Mutating a minibinder against a Chloroflexota PDZ domain

The target was a PDZ domain-containing protein from a Chloroflexota bacterium.

Target sequence: MVGVEGMGYAISINFANSIIEQLITKGYVVRPWLGVALHSVNQWLALRYDLATDKGAFITNVASDSPADEAGLAPGDVIVGINDTEISTAEDLIQAIHSSQIDQVVKITFWRSDNKNITYATLAESPPP

Starting binder sequence: SPEEELAEAIEGLTREEFREFIFMLFFDVAYDAGKNGDSEEEIREMLEALKEEIMEYLYKEDDYDYFEEAEDIYNLFLREMKIV

Here is the predicted structure of the unmutated complex.
Amino acid sequence: MVGVEGMGYAISINFANSIIEQLITKGYVVRPWLGVALHSVNQWLALRYDLATDKGAFITNVASDSPADEAGLAPGDVIVGINDTEISTAEDLIQAIHSSQIDQVVKITFWRSDNKNITYATLAESPPP
Amino acid sequence: SPEEELAEAIEGLTREEFREFIFMLFFDVAYDAGKNGDSEEEIREMLEALKEEIMEYLYKEDDYDYFEEAEDIYNLFLREMKIV
Repeated sequence: MVGVEGMGYAISINFANSIIEQLITKGYVVRPWLGVALHSVNQWLALRYDLATDKGAFITNVASDSPADEAGLAPGDVIVGINDTEISTAEDLIQAIHSSQIDQVVKITFWRSDNKNITYATLAESPPP
Repeated sequence: SPEEELAEAIEGLTREEFREFIFMLFFDVAYDAGKNGDSEEEIREMLEALKEEIMEYLYKEDDYDYFEEAEDIYNLFLREMKIV
């Protein structure tokens, strides 16, 4: 009993301490960052903008000087893959980015108009909120 | 005029159709602004200004069925726009 409860508390305390340390030193939690604003593709959006796919993460905005900007991603692109993972929703991409590491190079597969393309982005530290 | 275009667009819509129309109006503005290279903060200012214009129009038209929904739709749009 003590071992199971102790392991659970130790994991929670270590995780909490990591978060607290970042808040004390930086004022926010640092995460891997691509620099895009996204919306999940749905049937309505695909028809409205004549998209080549009915699934993916539609880019509405790219932050200046972000990893996405440097990778040549642009508003109107639809991300459908990161590395070997298929991206069907904006949430899929968020999970994949947050599971990656800062400075990691990721392969982005995306549609631009009717052309499927590949680019590479080096993830950065998330900017302050 | 923008007021005449809005009035014609919402005439005869069901409540669900109205909500979808307003949501996509915010989407179109955000996407066009993103294509123009506007910053995220500039886009949020444009969206808030659009929200206020919609609410003022609906208030002037005594269209109370839709009046309270503009802010709800704005907040829904912001929540569904993901940043990473």

All structures and outcomes here were computed, and none was confirmed by experiment.

1. With Glu20→Arg in place in the binder, predicted binding rose sharply. Both side chains lay against the target's Trp44 from the binder's second helix, but a positive guanidinium group suits the electron-rich face of tryptophan better than a carboxylate does, which may explain the gain. The binder's Glu40 also began to pack against and hydrogen-bond to the target's Asn61. This variant became the best design so far.

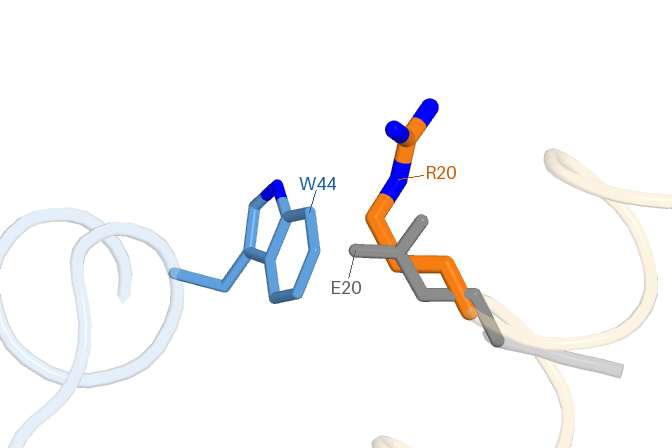
Glu20→Arg beside the target's Trp44, with the old side chain gray, the new one orange and target residues blue, as in all close-ups. These views use one predicted model apiece and draw its polar contacts as dashes; the text goes by what most predictions agree on, which may be fewer bonds.

2. The variant combining Phe27→Asp, Ala30→Gly and Ile43→Val showed a large loss of predicted affinity. It could not be placed reliably, so only the old contacts were informative. Phe27 had nestled among the target's His39, Leu45, Tyr49, Phe58 and Thr60, while Ala30 had grazed Thr60 and Ile43 had rested on Asn61. Burying a charge in that largely hydrophobic patch could be costly, as could a helix-weakening glycine, but the effects were not separated. The mutations were dropped.

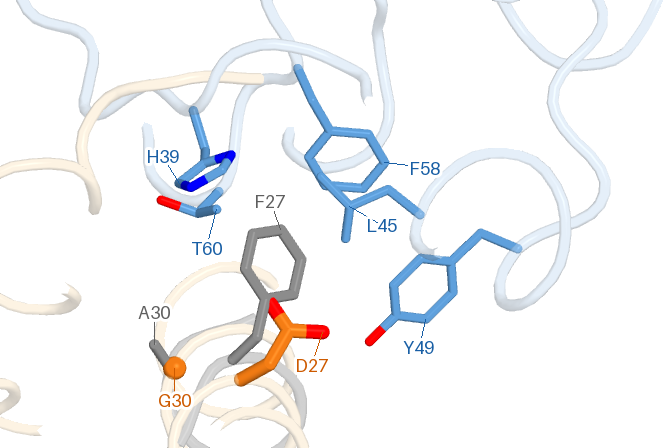
Phe27→Asp and Ala30→Gly, laid onto the earlier design's pose, with the target's His39, Leu45, Tyr49, Phe58 and Thr60.

3. It seemed that Tyr31→Leu, Glu80→Gly and Met81→Leu together left predicted affinity higher. Leu31 kept the tyrosine's contacts with the target's Tyr49, Phe58 and Pro75, though not Gly76. Gly80 gave up a hydrogen bond to His39, and Leu81 settled against Thr60, which methionine had only brushed. The binder's Phe23 and Met24 gained packing on the target helix carrying Trp44, while its Lys82 lost a salt bridge to Glu91. Better nonpolar fit perhaps outweighed the lost polar contacts, though no single mutation could be credited. All three were carried forward.

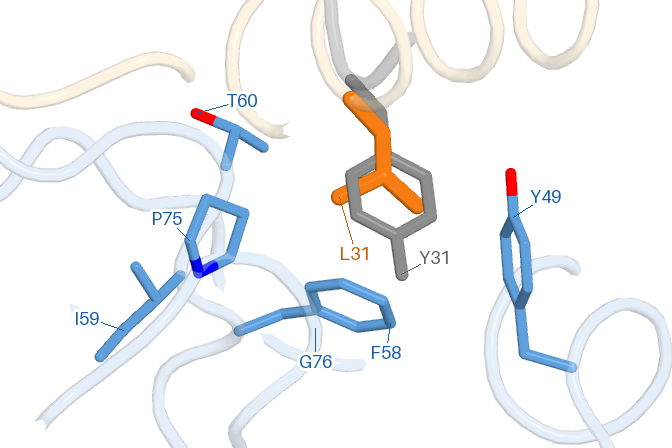
Tyr31→Leu with the target's Tyr49, Phe58, Thr60, Pro75 and Gly76.

4. Computed binding strength for the Glu40→Gln variant seemed level with the best design so far. Like glutamate, the amide hydrogen-bonded from the third helix to the target's Asn61, suggesting that this contact needed no charge. Gln40 also touched Ala37, the binder's Asp38 made a backbone hydrogen bond with Asn61, and the Lys82 salt bridge returned, all without evident benefit. Glu40 stayed.

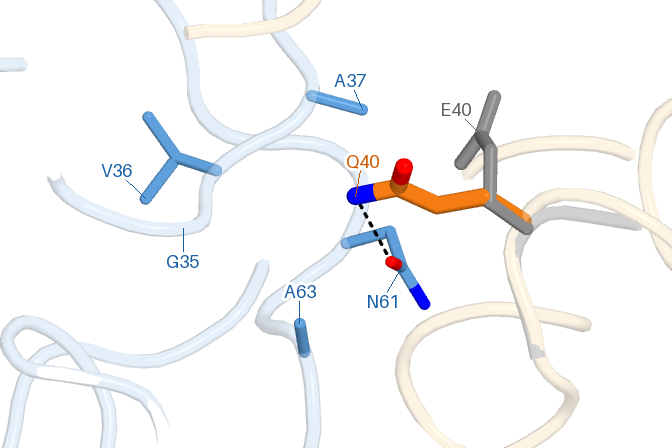
Glu40→Gln near the target's Ala37 and Asn61.

5. With Leu31→Ser and Gly34→Leu in place, modelled binding fell steeply. Serine lost the leucine's packing on the target's Tyr49, Phe58 and Pro75. Leu34 pressed against Ala37 and Asn61, where glycine had only skimmed the surface. The binder shifted, gaining contacts around the target's Gln43 and Trp44 but losing others, including its Asp28 hydrogen bond to Tyr49. Lost hydrophobic cover, added bulk or both could have been responsible, and neither mutation was kept.

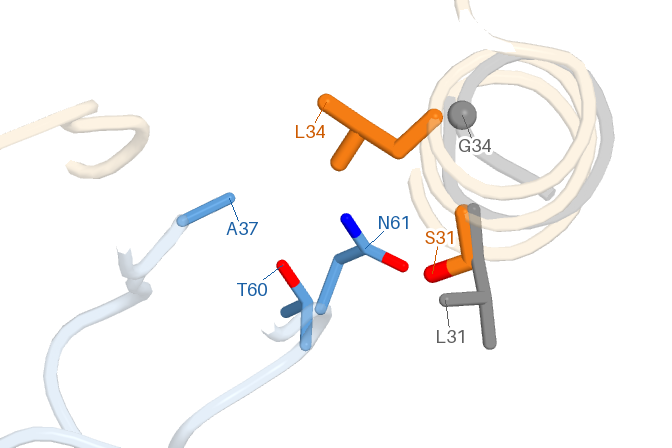
Leu31→Ser and Gly34→Leu, with the old binder laid onto the new pose, near the target's Ala37, Thr60 and Asn61.

6. The Lys35→Arg variant came out about even in predicted affinity. Both long, basic side chains leaned on the target's Pro75 and were apparently interchangeable there. The salt bridge from the binder's Lys82 to Glu91 reappeared, again without an advantage, and the variant was set aside.

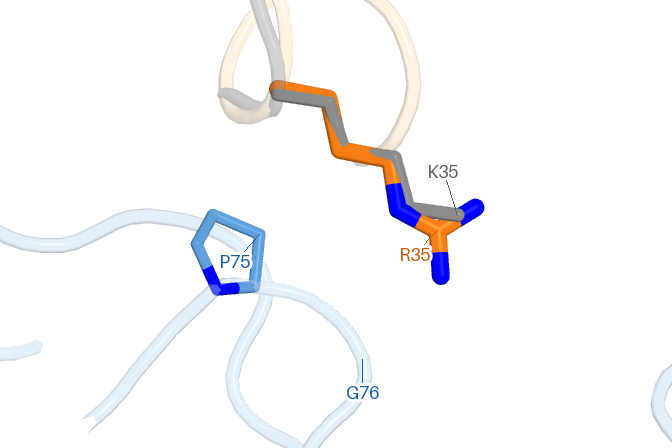
Lys35→Arg beside the target's Pro75 and Gly76.

7. Phe27→Ala appeared to leave predicted affinity where it was. This was surprising, since the ring's packing on the target's His39, Leu45, Tyr49, Phe58 and Thr60 disappeared. Ala27 and Asp28 made backbone hydrogen bonds with Tyr49, and the binder's Phe77 came to rest on His39, which may have compensated. The loss in variant 2 was therefore unlikely to reflect the missing ring alone. Phe27 was retained.

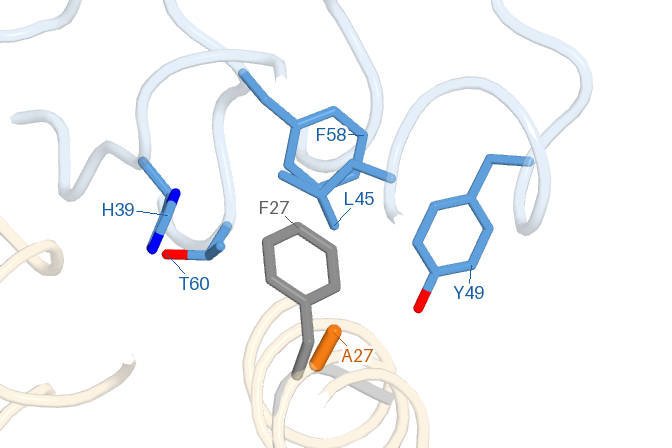
Phe27→Ala with the target's His39, Leu45, Tyr49, Phe58 and Thr60.

8. Predicted binding for the variant with Glu16→Gln, Phe23→Asp and Val84→Leu was far weaker than for the best design so far. At the binder's C-terminus, Leu84 preserved valine's backbone pairing with the target's Gly35 and Val36 and its packing on Leu93, Ile94 and Ile97. Position 16 lost only a glancing contact with Trp44. Asp23, however, kept none of phenylalanine's hold on His39, Trp44 and Leu45, making it the likeliest cause, although it was not tested alone. All three were discarded.

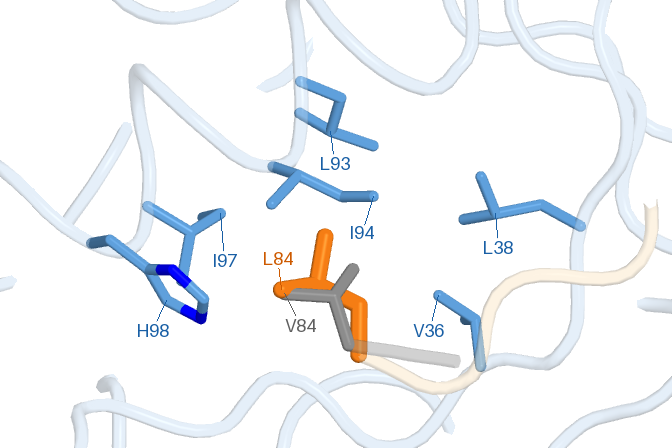
Val84→Leu with the target's Val36, Leu38, Leu93, Ile94, Ile97 and His98.

9. With Glu16→Asp and Phe27→Tyr in place, computed binding dropped markedly. Asp16 lost a faint contact with the target's Trp44. Tyr27 still met His39 and Leu45 but no longer Tyr49, Phe58 or Thr60, and the binder's Phe23 lost its packing on His39 and Leu45. The added hydroxyl may have fitted the patch poorly and displaced neighboring side chains. The variant was not adopted.

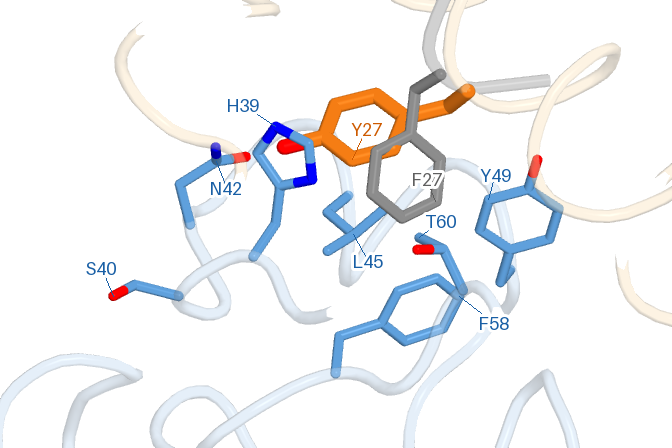
Phe27→Tyr with the target's His39, Asn42, Leu45, Tyr49, Phe58 and Thr60.

10. The variant pairing Arg19→Leu with Gly34→Leu suffered a large predicted affinity loss, and no dependable bound structure emerged. Arg19 had only grazed the target's Trp44, while Gly34 had lain near Thr60, Asn61 and Pro75. Together with variant 5, this suggested little room for leucine at position 34, though both variants carried a second mutation. The pair was dropped.

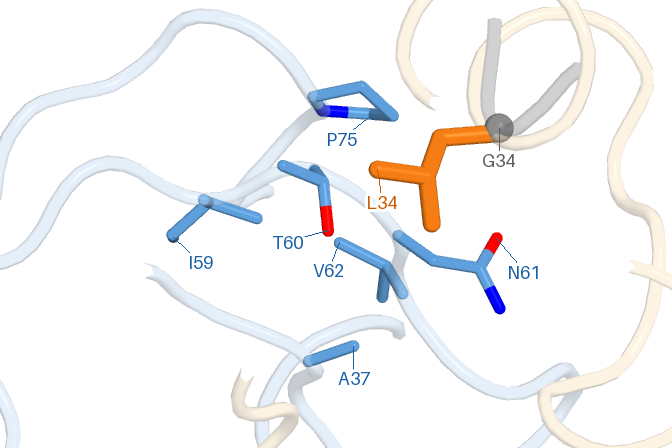
Gly34→Leu, laid onto the earlier design's pose, near the target's Ala37, Thr60, Asn61 and Pro75.

11. It seemed that Phe27→Tyr with Leu81→Ile left predicted affinity much lower. Tyr27 now hydrogen-bonded to the target's His39 and Asn42, but again lost Tyr49, Phe58 and Thr60, and the binder's Phe23 again lost His39 and Leu45. Ile81 packed on His39 in place of Thr60. The repeated pattern pointed to tyrosine, whose new hydrogen bonds apparently could not make up for disturbed packing. Neither mutation was kept.

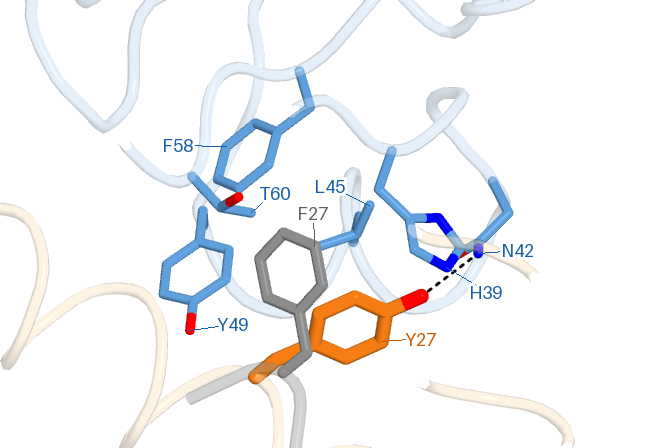
Phe27→Tyr among the target's His39, Asn42, Leu45, Tyr49, Phe58 and Thr60.

12. Modelled binding strength for the Glu53→Arg variant matched the best design so far. This position in the third helix made no lasting contact with the target before or after, which probably explains why reversing its charge mattered so little. Glu53 remained.

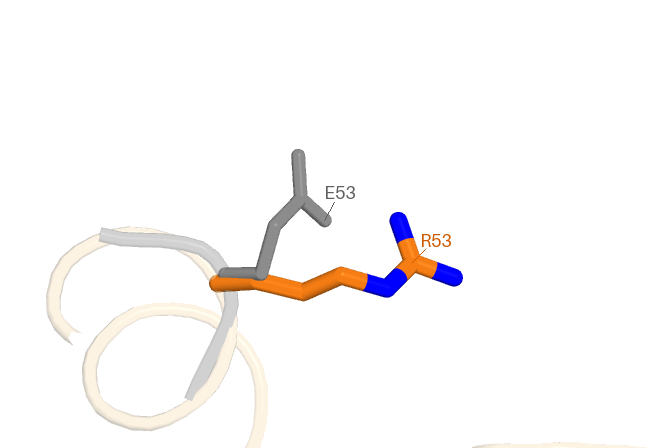
Glu53→Arg, with no target residue near enough to draw.

13. With Met24→Leu and Lys35→Arg in place, predicted binding rose. Leu24 kept methionine's packing on the target's Trp44 and Arg48 but lost Leu45. Arg35 stayed on Pro75, and the binder's Lys82 regained its salt bridge to Glu91. Since variant 6 had shown both of those features without a gain, Leu24 probably made the difference, alone or together with Arg35. The contacts did not show why, although leucine has less flexibility to lose on binding. This became the best design so far.

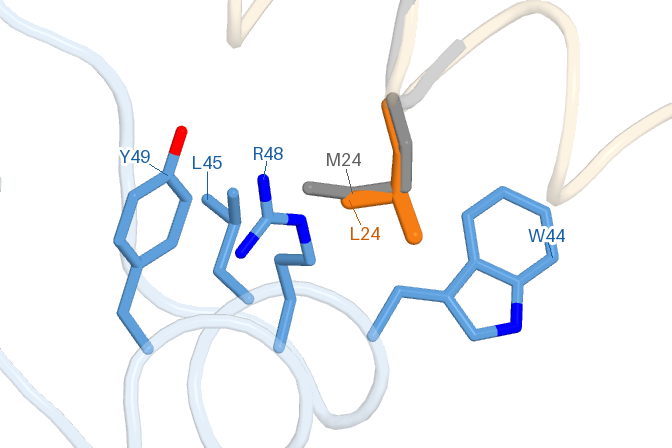
Met24→Leu with the target's Trp44, Leu45, Arg48 and Tyr49.

14. The variant carrying Asp32→Ala, Glu40→Gln and Ile83→Ala brought no clear change in predicted affinity. Position 32 had no stable target contact either way, and Gln40 again bonded to the target's Asn61 and touched Ala37. In the binder's terminal strand, Ala83 lost most of isoleucine's contact with Ala37, and Lys82 lost its salt bridge. Either these contacts mattered little or the gains offset them. The mutations were not carried forward.

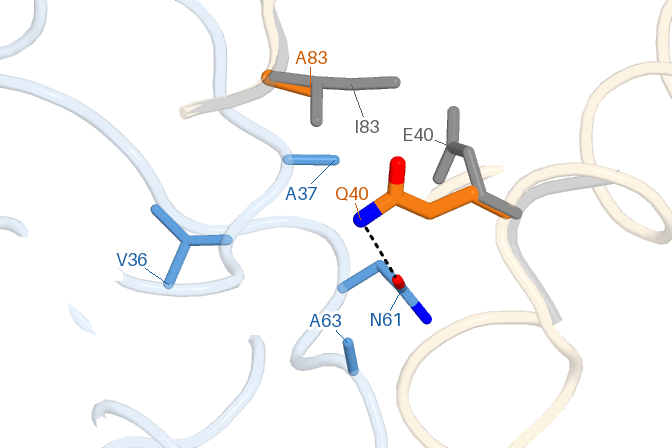
Glu40→Gln and Ile83→Ala near the target's Val36, Ala37 and Asn61.

15. Tyr59→Arg and Glu68→Arg appeared to leave computed affinity about the same. These binder positions, in the third and fourth helices, did not engage the target with either side chain, so the added positive charge presumably found no partner. Neither mutation was adopted.

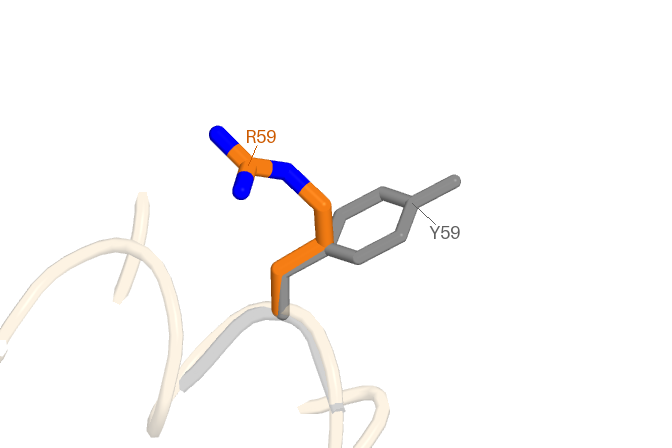
Tyr59→Arg, with no target residue within drawing range.

16. Predicted binding strength for the variant with Ser39→Thr and Glu40→Gln was on a par with the best design so far. In the loop before the third helix, Thr39 lost serine's marginal contact with the target's Asn61. Gln40 preserved the hydrogen bond to that residue, and the binder's Asp38 added a backbone one, so little seemed to change overall. The pair was left out.

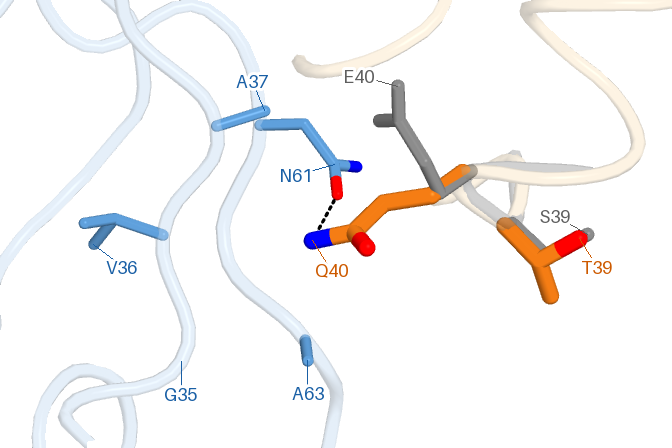
Glu40→Gln and Ser39→Thr near the target's Ala37 and Asn61.

The best design overall was variant 13, which carried Glu20→Arg, Met24→Leu, Tyr31→Leu, Lys35→Arg, Glu80→Gly and Met81→Leu. Its interface was modelled with confidence, and it was predicted to bind far better than the starting design.

Final binder sequence: SPEEELAEAIEGLTREEFRRFIFLLFFDVALDAGRNGDSEEEIREMLEALKEEIMEYLYKEDDYDYFEEAEDIYNLFLRGLKIV

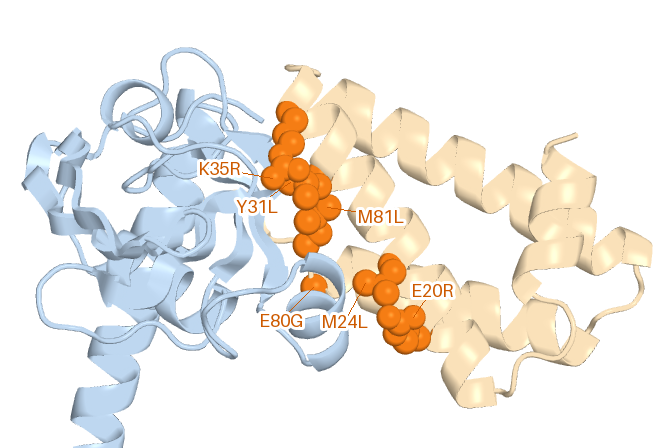
The whole final complex, with the target pale blue, the binder pale orange and side chains differing from the start as orange spheres.

The predictions favored a binder that held this target in two places. One was the C-terminal strand, where the binder's Lys82 and Val84 paired through their backbones with the target's Leu38, Gly35 and Val36, and a hydrophobic last side chain met Leu93, Ile94 and Ile97. The other was the second helix, which did best with arginine at 20 against the target's Trp44, phenylalanine at 23 against His39, Trp44 and Leu45, and leucine at 24 against Trp44 and Arg48. Further along, Asp28 bonded to Arg48 and Tyr49, and Leu31 covered Tyr49, Phe58 and Pro75. Binder position 27 accepted phenylalanine or alanine, 35 lysine or arginine, and 40 glutamate or glutamine. The predictions argued against aspartate at 23 or 27, tyrosine at 27, serine at 31 and leucine at 34, although each was seen only alongside other mutations. Adding positive charge away from the interface brought no predicted benefit.